Side chain changes in a minibinder against a RidA family protein

The target, a RidA family protein: MPVTRFSPDGLQPHTPYEHVAVATGSRHIHVSGQIARLADGSPVAPGDLTGQVAQALRNTGRALAGADASFEDVVRLTFYVTNWSPEKIGPFMAGIESVVEELGLPWPLPPASLIGVDHLFEPDVLVELEATAISE

The starting minibinder, 70 residues long: MKVFYYAFYYDDDGDINVESYVLEDDDDSLSKEEVAEKYAKEYVDDNPDIDKFVFFFIVDGYFYRIKIKR

The predicted pose of the binder on its target:
């Protein structure tokens, strides 16, 4: 029983993520920030937040698989989005929805944050995703 | 109630399409979830050529994901 996710009474209900994840296991897996780049360094979805969110999630899934883990083991997701404003929630969520079935994402998502930033390390990068997982 | 939602659907070529809506619903006889279901049904009824939909609703801060397959 590696990860249990839930939202206790007293916290806002009906969020697209669970408020809490409790995990037991000896393996603590940290995935570096993933951006919309292919393995050869070529960019994916320039100017397209939806496409970049989808690709950052795909890259995170690949990193997890390299550690013999999956999104079922994830206890924390943190999204950094450049120049965040409320109207971007739709393109952002569309990116997630486009890969939910492909990647087997838990729904609601694991505990998650979205944090607006001015810039990420390269000018074309609109989103960066960090993930933490715990497994046996 | 303030209602914000996204409708996602796959067209005949298999491509995902998204549309968004912002509105207020003044019917106080409906719960937040019932409001989301109302607008999902209206969208589905207005798009008879589409077979599969996913909606993300925010109704007064509550999030509802609704999947509909015709």
């Amino acid at each position: 029983m590696p990860v249990t996710r839930f939202s206790p009474d007293g916290l806002q209900p009906h969020t697209p993520y669970e408020h809490v994840a409790v995990a037991t296991g000896s393996r603590h897996i940290h995935v570096s920030g993933q951006i919309a780049r292919l393995a050869d360094g070529s960019p994916v979805a320039p100017g397209d937040l939806t496409g970049q969110v989808a690709q950052a999630l795909r890259n995170t899934g690949r990193a997890l698989a390299g550690a013999d883990a999956s999104f079922e083991d994830v206890v924390r997701l943190t999204f950094y989005v450049t120049n965040w404003s409320p109207e971007k929630i739709g393109p952002f969520m569309a990116g997630i929805e486009s890969v939910v079935e492909e990647l087997g994402l838990p729904w609601p998502l694991p505990p998650a944050s979205l944090i607006g930033v001015d810039h990420l390390f390269e000018p074309d990068v609109l989103v960066e995703l960090e993930a933490t997982a715990i497994s046996e | 109630m303030k209602v914000f939602y996204y409708a996602f659907y796959y067209d005949d070529d298999g491509d995902i399409n998204v549309e968004s809506y912002v509105l207020e619903d003044d019917d106080d006889s409906l719960s937040k979830e019932e409001v989301a279901e109302k607008y999902a049904k209206e969208y589905v009824d207005d798009n008879p050529d589409i077979d599969k939909f996913v909606f993300f609703f925010i109704v007064d801060g509550y999030f509802y994901r609704i999947k509909i397959k015709r």

The site has two parts. One is a target loop running from Gln12 to Pro16, which lies along the binder's fourth strand. The other is a helical face made of Ile89, Gly90, Met93, Ala94, Glu97, Ser98 and Glu101, with the target's Trp107 nearby, and side chains from across the binder's sheet cover it.

Every structure and every effect on binding described here is computed, not measured. Mutations are always in the binder, and each mutant is built from and compared with the current lead, initially the starting design.

The first mutant has lysine in place of both Tyr62 and Arg65, on the fourth strand. The tyrosine rests against target Pro13 and His14, while the arginine forms a salt bridge with target Glu97 and lies against Trp107. Predicted affinity decreases, and the binder cannot be placed reliably. Lysine keeps arginine's charge but lacks its flat guanidinium group, which may matter, although the lost tyrosine ring could equally be responsible.

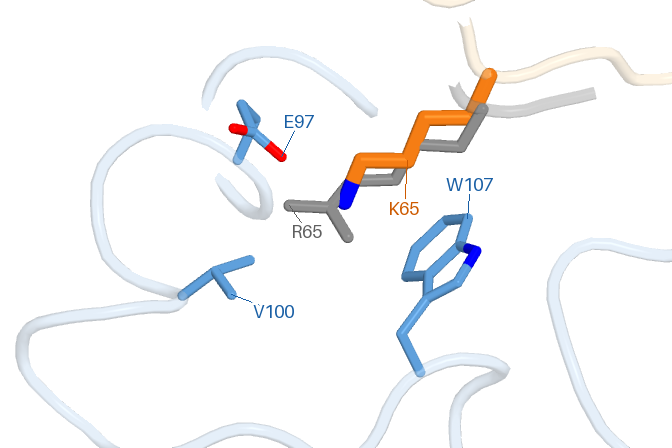
Lysine in place of Arg65, with the old side chain gray, the new one orange, and target Glu97, Val100 and Trp107 blue. In every panel, a dashed line is a polar contact in that particular model; the text counts only contacts that most of the models share.

Next come isoleucine in place of Val54, on the third strand, and glutamate in place of Arg65. Both original residues touch target Glu97. The pair is computed to be unfavorable, with no dependable binding geometry. A likely contributor is the charge reversal, which would put two carboxylates where there was a salt bridge.

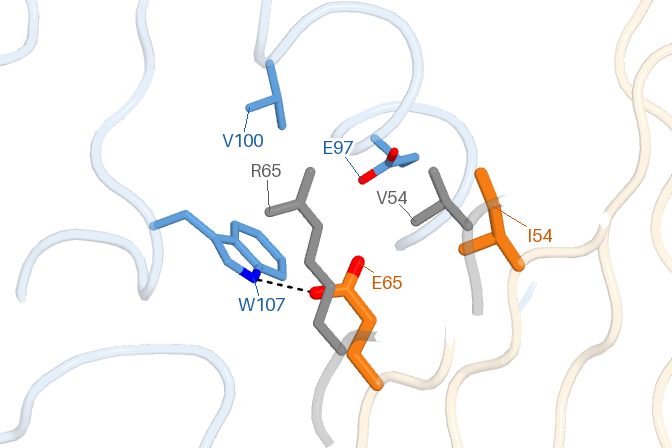
Glutamate in place of Arg65 and isoleucine in place of Val54, near target Glu97 and Trp107.

Tryptophan in place of Phe63 alters a fourth-strand residue that hydrogen bonds, backbone to backbone, with target His14 and leans on Thr15 and Pro16. This mutant is predicted to bind better and becomes the current lead. Tryptophan keeps those contacts. Elsewhere, binder Val18 now meets target Gly90 and Ala94, while binder Tyr6 loses its hydrogen bond to the Gly90 backbone. The larger ring may fill the space beside the loop more fully and adjust how the sheet sits on the helix.

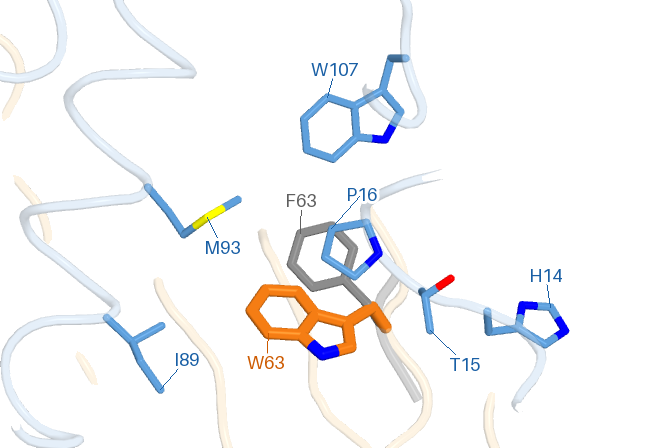
Tryptophan in place of Phe63, among target His14, Thr15, Pro16, Ile89 and Met93.

Asparagine in place of Phe8, on the first strand, is paired with methionine in place of Phe56, on the third. Both rings touch target Met93, with the former also reaching Ala94 and the latter Trp107. The result is expected to be a weaker binder, and its position on the target is uncertain. Removing both rings and adding a polar amide probably leaves this nonpolar patch poorly covered.

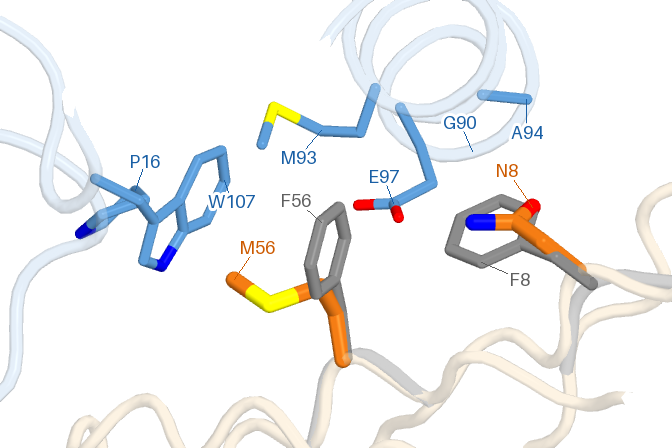
Methionine in place of Phe56 and asparagine in place of Phe8, with target Met93, Ala94 and Trp107.

Another mutant carries lysine in place of Val54, which touches target Glu97, and histidine in place of Trp63, which lies along target His14 to Pro16. Predicted affinity decreases sharply, and no convincing complex emerges. Histidine offers less nonpolar surface than tryptophan, and any attraction between the lysine and the glutamate appears insufficient to offset the costs.

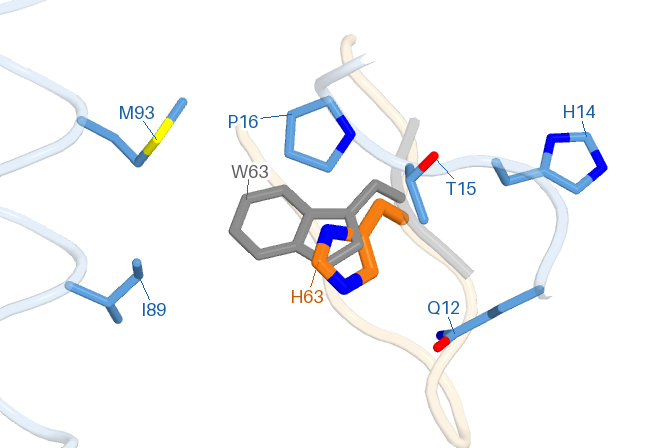
Histidine in place of Trp63, beside target His14, Thr15, Pro16 and Met93.

Histidine in place of Tyr64 and phenylalanine in place of Arg65 change neighbors on the fourth strand. The tyrosine contacts target His14, and the arginine target Glu97 and Trp107. This combination is predicted to bind far worse, without a trustworthy placement. Phenylalanine cannot form the salt bridge, a plausible cause, though the histidine's share is unknown.

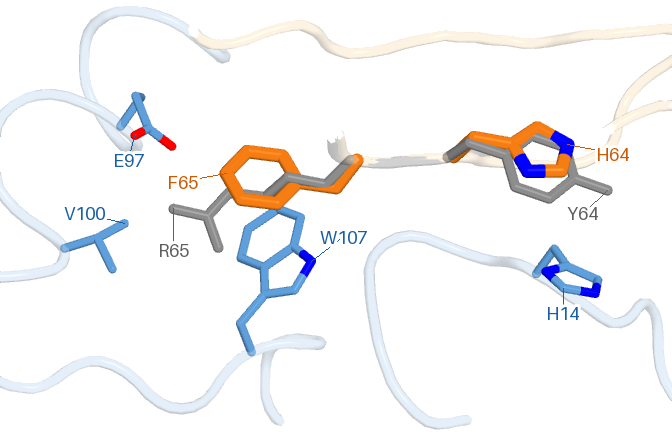
Phenylalanine in place of Arg65 and histidine in place of Tyr64, overlaid on the earlier design's pose with target His14, Glu97 and Trp107.

Histidine in place of Trp63, against the target loop, now comes with glutamine in place of Tyr10, a first-strand residue that only grazes target Glu97 and Ser98. The change is computed to be strongly unfavorable, and the binding mode is unresolved. Two large losses now share the histidine, suggesting that binder position 63 needs a more hydrophobic ring, though neither mutant tests it alone.

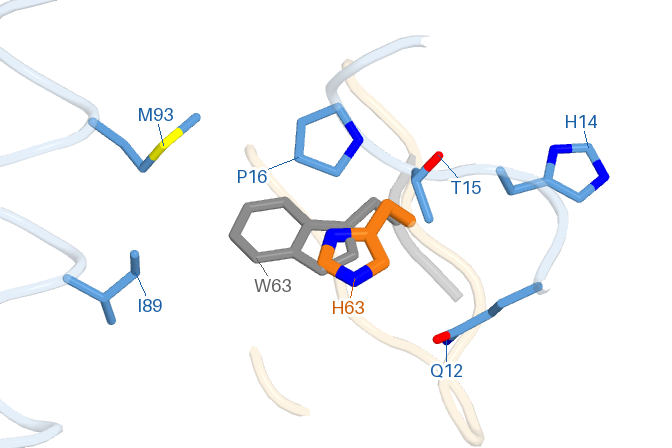
Histidine in place of Trp63, with target Gln12, His14, Pro16 and Ile89.

Glycine in place of Tyr62 removes the side chain that covers target Pro13 and His14. Predicted affinity decreases, and the model no longer settles on a clear arrangement. As a single mutation, this ties the loss to binder position 62. Aromatic rings stack well on proline and histidine, and glycine may also loosen the strand.

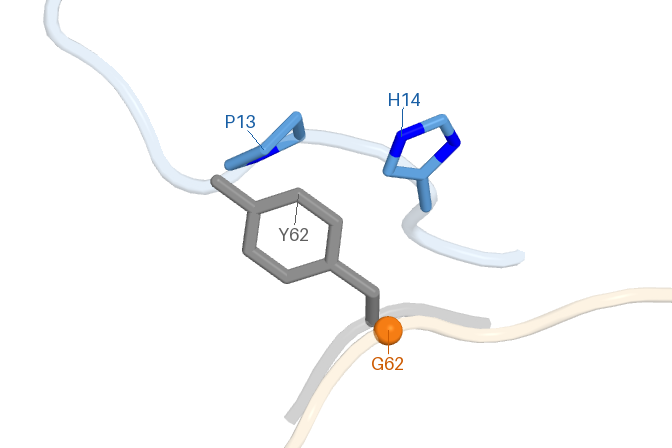
Glycine in place of Tyr62, opposite target Pro13 and His14.

Valine in place of Phe8 is combined with leucine in place of Ile16, on the second strand. The phenylalanine sits on target Met93 and Ala94, and the isoleucine on target Ala94, Glu97 and Ser98. This is expected to be a much stronger binder, and both mutations join Trp63 in the current lead. Val8 touches only target Ala94, Leu16 brushes target Thr50, Ala94 and Ser98, and binder Phe56 gains contact with target Glu97. The mutated residues themselves touch less than before, so relief of crowding against the helix is one possible explanation. Neither can be credited separately.

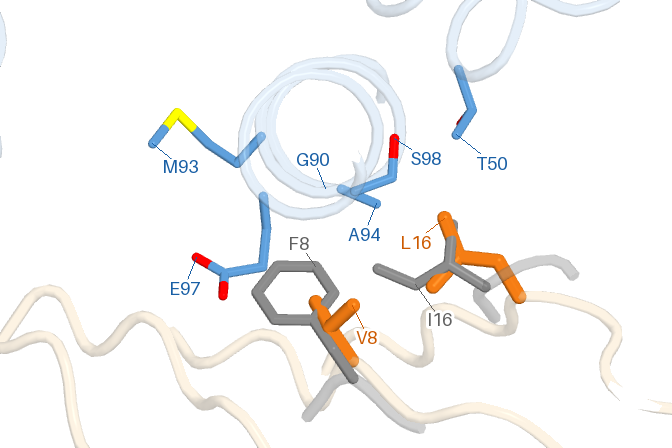
Leucine in place of Ile16 and valine in place of Phe8, facing target Thr50, Met93, Ala94 and Ser98.

The next mutant has isoleucine in place of Val8, over target Ala94, and phenylalanine in place of Tyr62, over target Pro13 and His14. Predicted affinity is essentially unchanged, so the current lead stays. Both replacements keep the same partners, suggesting that the extra carbon is tolerated and the tyrosine hydroxyl adds little.

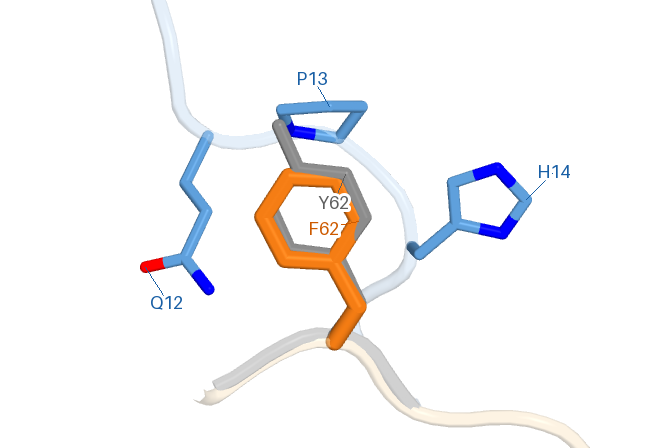
Phenylalanine in place of Tyr62, alongside target Gln12, Pro13 and His14.

Glutamate in place of Tyr62 comes with phenylalanine in place of Trp63. Between them, the old residues cover target Pro13 through Pro16, and in this lead the tryptophan also reaches target Met93. The mutant is predicted to bind much worse and has no reliable docked structure. It undoes an earlier gain and trades the adjacent ring for a charge, so both mutations probably contribute.

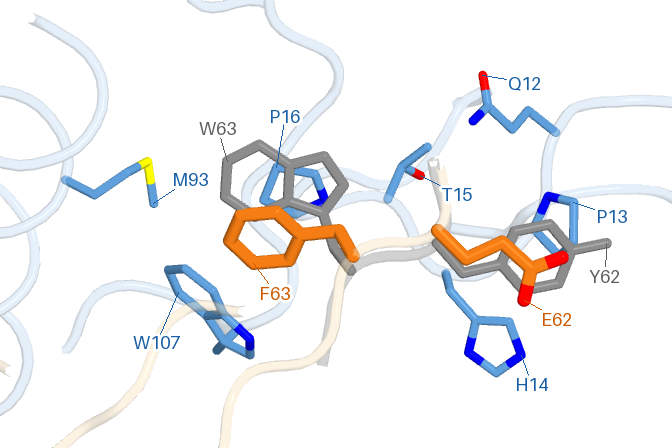
Phenylalanine in place of Trp63 and glutamate in place of Tyr62, with target Pro13, His14, Pro16 and Met93.

Histidine in place of Tyr10 accompanies isoleucine in place of Val18, on the second strand. The tyrosine skims target Ser98, and the valine sits on target Gly90 and Ala94. Together they are computed to be highly unfavorable. His10 makes no lasting contact, while Ile18 keeps the valine's partners and adds target Pro91. These contacts do not explain so large a loss.

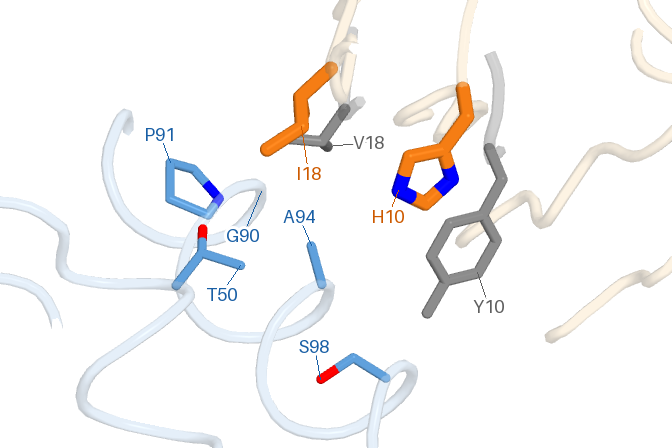
Isoleucine in place of Val18 and histidine in place of Tyr10, near target Gly90, Pro91, Ala94 and Ser98.

Alanine in place of Gly61 is tried with phenylalanine in place of Tyr62. The glycine, in a binder loop, hydrogen bonds through its backbone to target Gln12, and the tyrosine covers target Pro13 and His14. Predicted affinity decreases steeply, leaving the complex poorly defined. Since the phenylalanine was tolerated in another pairing, suspicion falls on the alanine: this loop may need backbone angles that only glycine adopts easily.

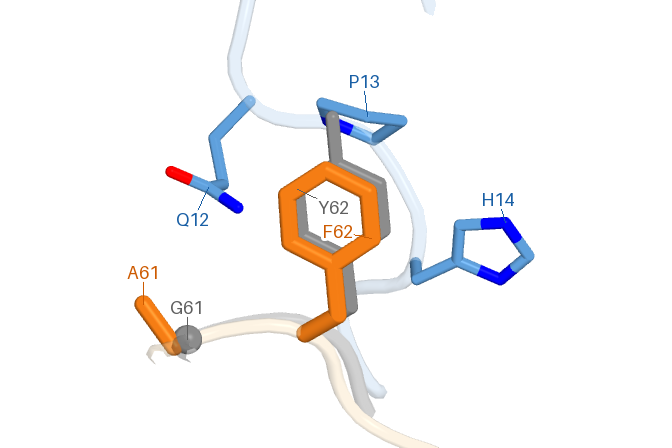
Phenylalanine in place of Tyr62 and alanine in place of Gly61, by target Gln12, Pro13 and His14.

Arginine in place of Tyr6 changes a first-strand residue lying on target Ile89 and Gly90. The mutant is expected to be a far weaker binder. Arg6 retains only target Gly90, the binder shifts, and its Val8 and Val18 both lose target Ala94. A long, charged side chain seems to fit badly on this nonpolar stretch and to displace the sheet.

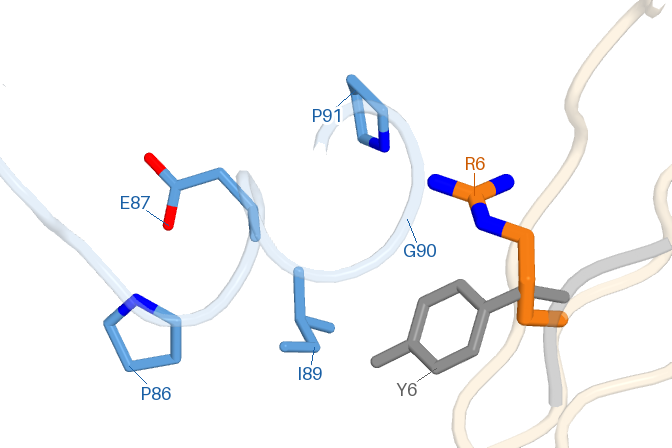
Arginine in place of Tyr6, near target Pro86, Glu87, Ile89 and Gly90.

Phenylalanine in place of Arg65 now appears alone, replacing the partner of target Glu97 and Trp107. It is predicted to bind far worse, and no credible placement is found. This mutation is therefore enough for a large loss. An aromatic ring might suit the tryptophan, but it apparently cannot make up for the missing charge pair.

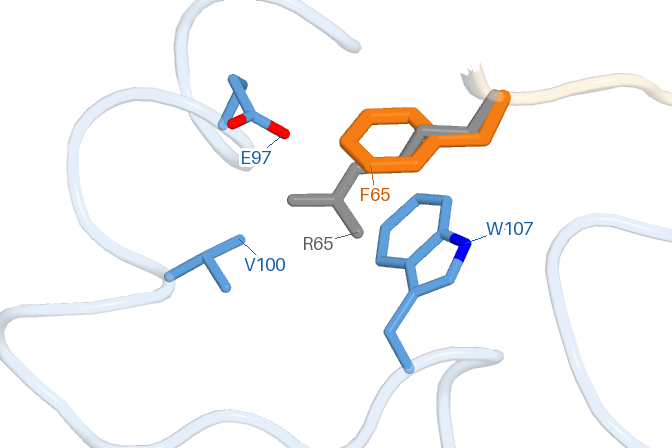
Phenylalanine in place of Arg65, superimposed on the earlier design's pose with target Glu97, Val100 and Trp107.

Phenylalanine in place of Tyr62 is next paired with tryptophan in place of Tyr64. Both tyrosines touch target His14, and the first also touches Pro13. The pair is computed to be unfavorable. Those contacts survive, and Phe62 adds target Gln12, so they offer no clear cause. The bulkier tryptophan is the likelier suspect, given the earlier tolerance of Phe62.

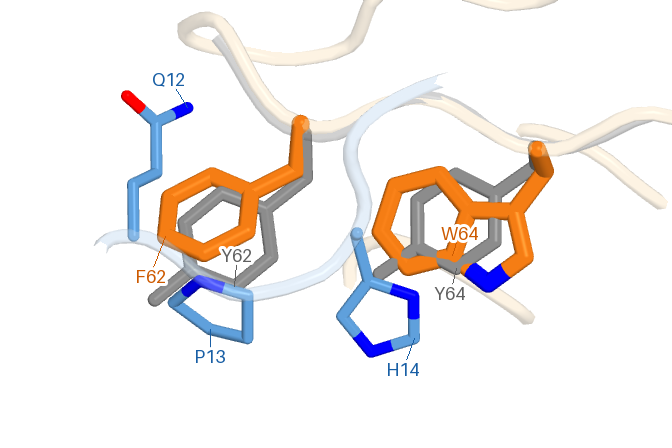
Phenylalanine in place of Tyr62 and tryptophan in place of Tyr64, around target Gln12, Pro13 and His14.

Alanine in place of Tyr6 comes with threonine in place of Val54. The tyrosine lies on target Ile89 and Gly90, and the valine against target Glu97. Predicted affinity increases, and both mutations enter the current lead. Thr54 stays against the glutamate and adds a hydrogen bond to it. Ala6 only just reaches target Gly90, while binder Phe4 picks up target Ile89. Threonine offers valine's shape with a hydroxyl suited to a carboxylate, and alanine may make room for Phe4, but their contributions cannot be separated.

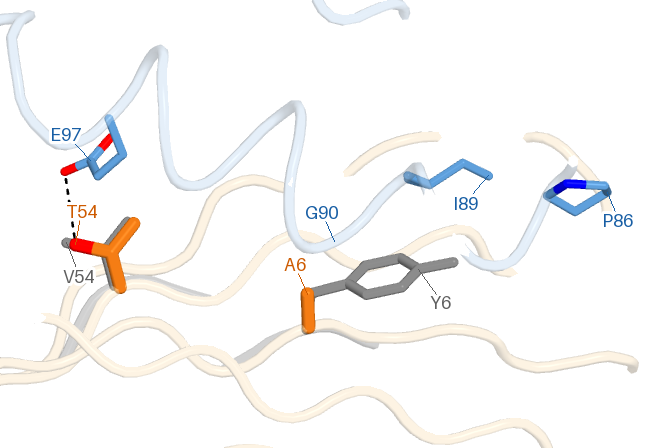
Alanine in place of Tyr6 and threonine in place of Val54, with target Ile89, Gly90 and Glu97.

Alanine in place of Ser20 removes a hydroxyl from a second-strand residue in faint contact with target Gly90. This mutant is predicted to bind worse. Ala20 has no consistent partner on the target, and so small a change in contact leaves the reason unclear.

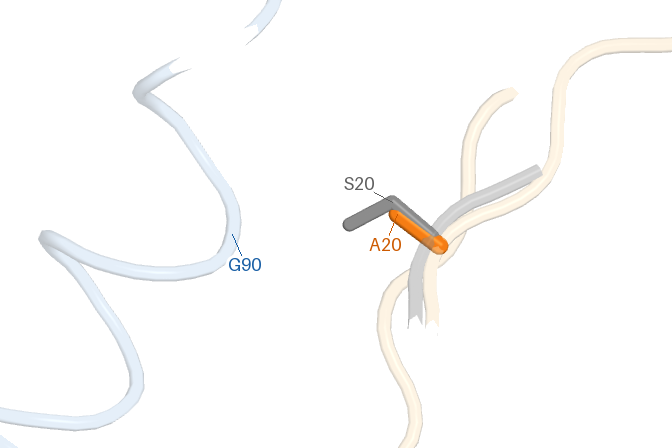
Alanine in place of Ser20, near target Gly90.

Valine in place of Tyr62 and tyrosine in place of Arg65 affect both parts of the site, the former at target Pro13 and His14 and the latter at target Glu97 and Trp107. Predicted affinity decreases greatly, with no well-defined complex. Losing both the ring and the salt bridge is the probable cause, in line with the single mutations at these positions.

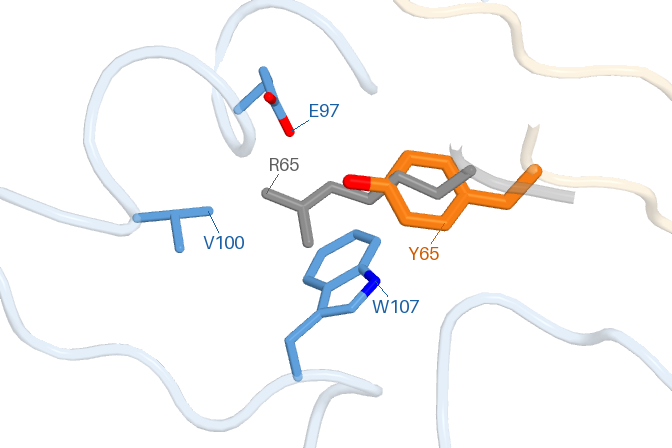
Tyrosine in place of Arg65, beside target Glu97, Val100 and Trp107.

The best design overall carries alanine in place of Tyr6, valine in place of Phe8, leucine in place of Ile16, threonine in place of Val54 and tryptophan in place of Phe63. It is predicted to bind far better than the start, and its interface is modelled with confidence.

Its sequence: MKVFYAAVYYDDDGDLNVESYVLEDDDDSLSKEEVAEKYAKEYVDDNPDIDKFTFFFIVDGYWYRIKIKR

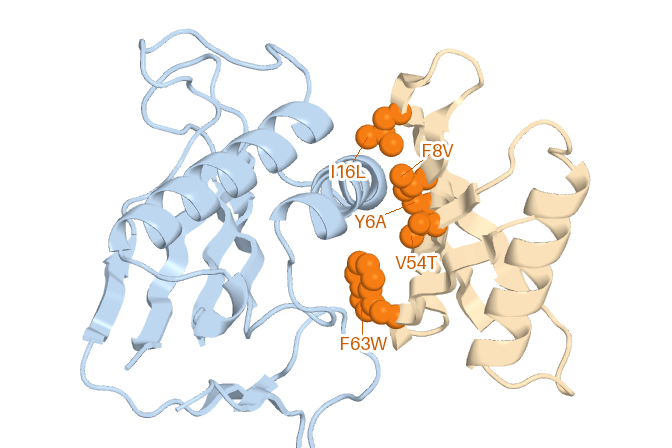
The whole final complex, with the target pale blue, the binder pale orange, and side chains that differ from the start as orange spheres.

Along the target loop, the predictions favor backbone hydrogen bonds supported by aromatic rings. In the binder, that means glycine at 61, tyrosine or perhaps phenylalanine at 62, tryptophan at 63 and tyrosine at 64. Binder Trp63 also reaches target Ile89 and Met93, linking the two parts of the site. Around target Glu97 and Trp107, the favored binder residues are Arg65 for the salt bridge, Thr54 for a hydrogen bond and Phe56 for nonpolar cover.

Over target Gly90 and Ala94, the predictions favor compact nonpolar side chains, namely binder Ala6, Val8 and Val18, with Leu16 at the edge and binder Phe4 and Ile58 covering target Ile89. Several of these preferences rest on paired mutations, and binder positions 4 and 58 were never varied.

The clearest things to avoid are replacing binder Arg65, stripping the ring from position 62 and putting arginine at position 6. Histidine at 63 and alanine at 61 are probably poor choices too. Even lightly touching binder residues such as Ser20 and Tyr10 are best kept, since every mutant that changes them is predicted to bind worse.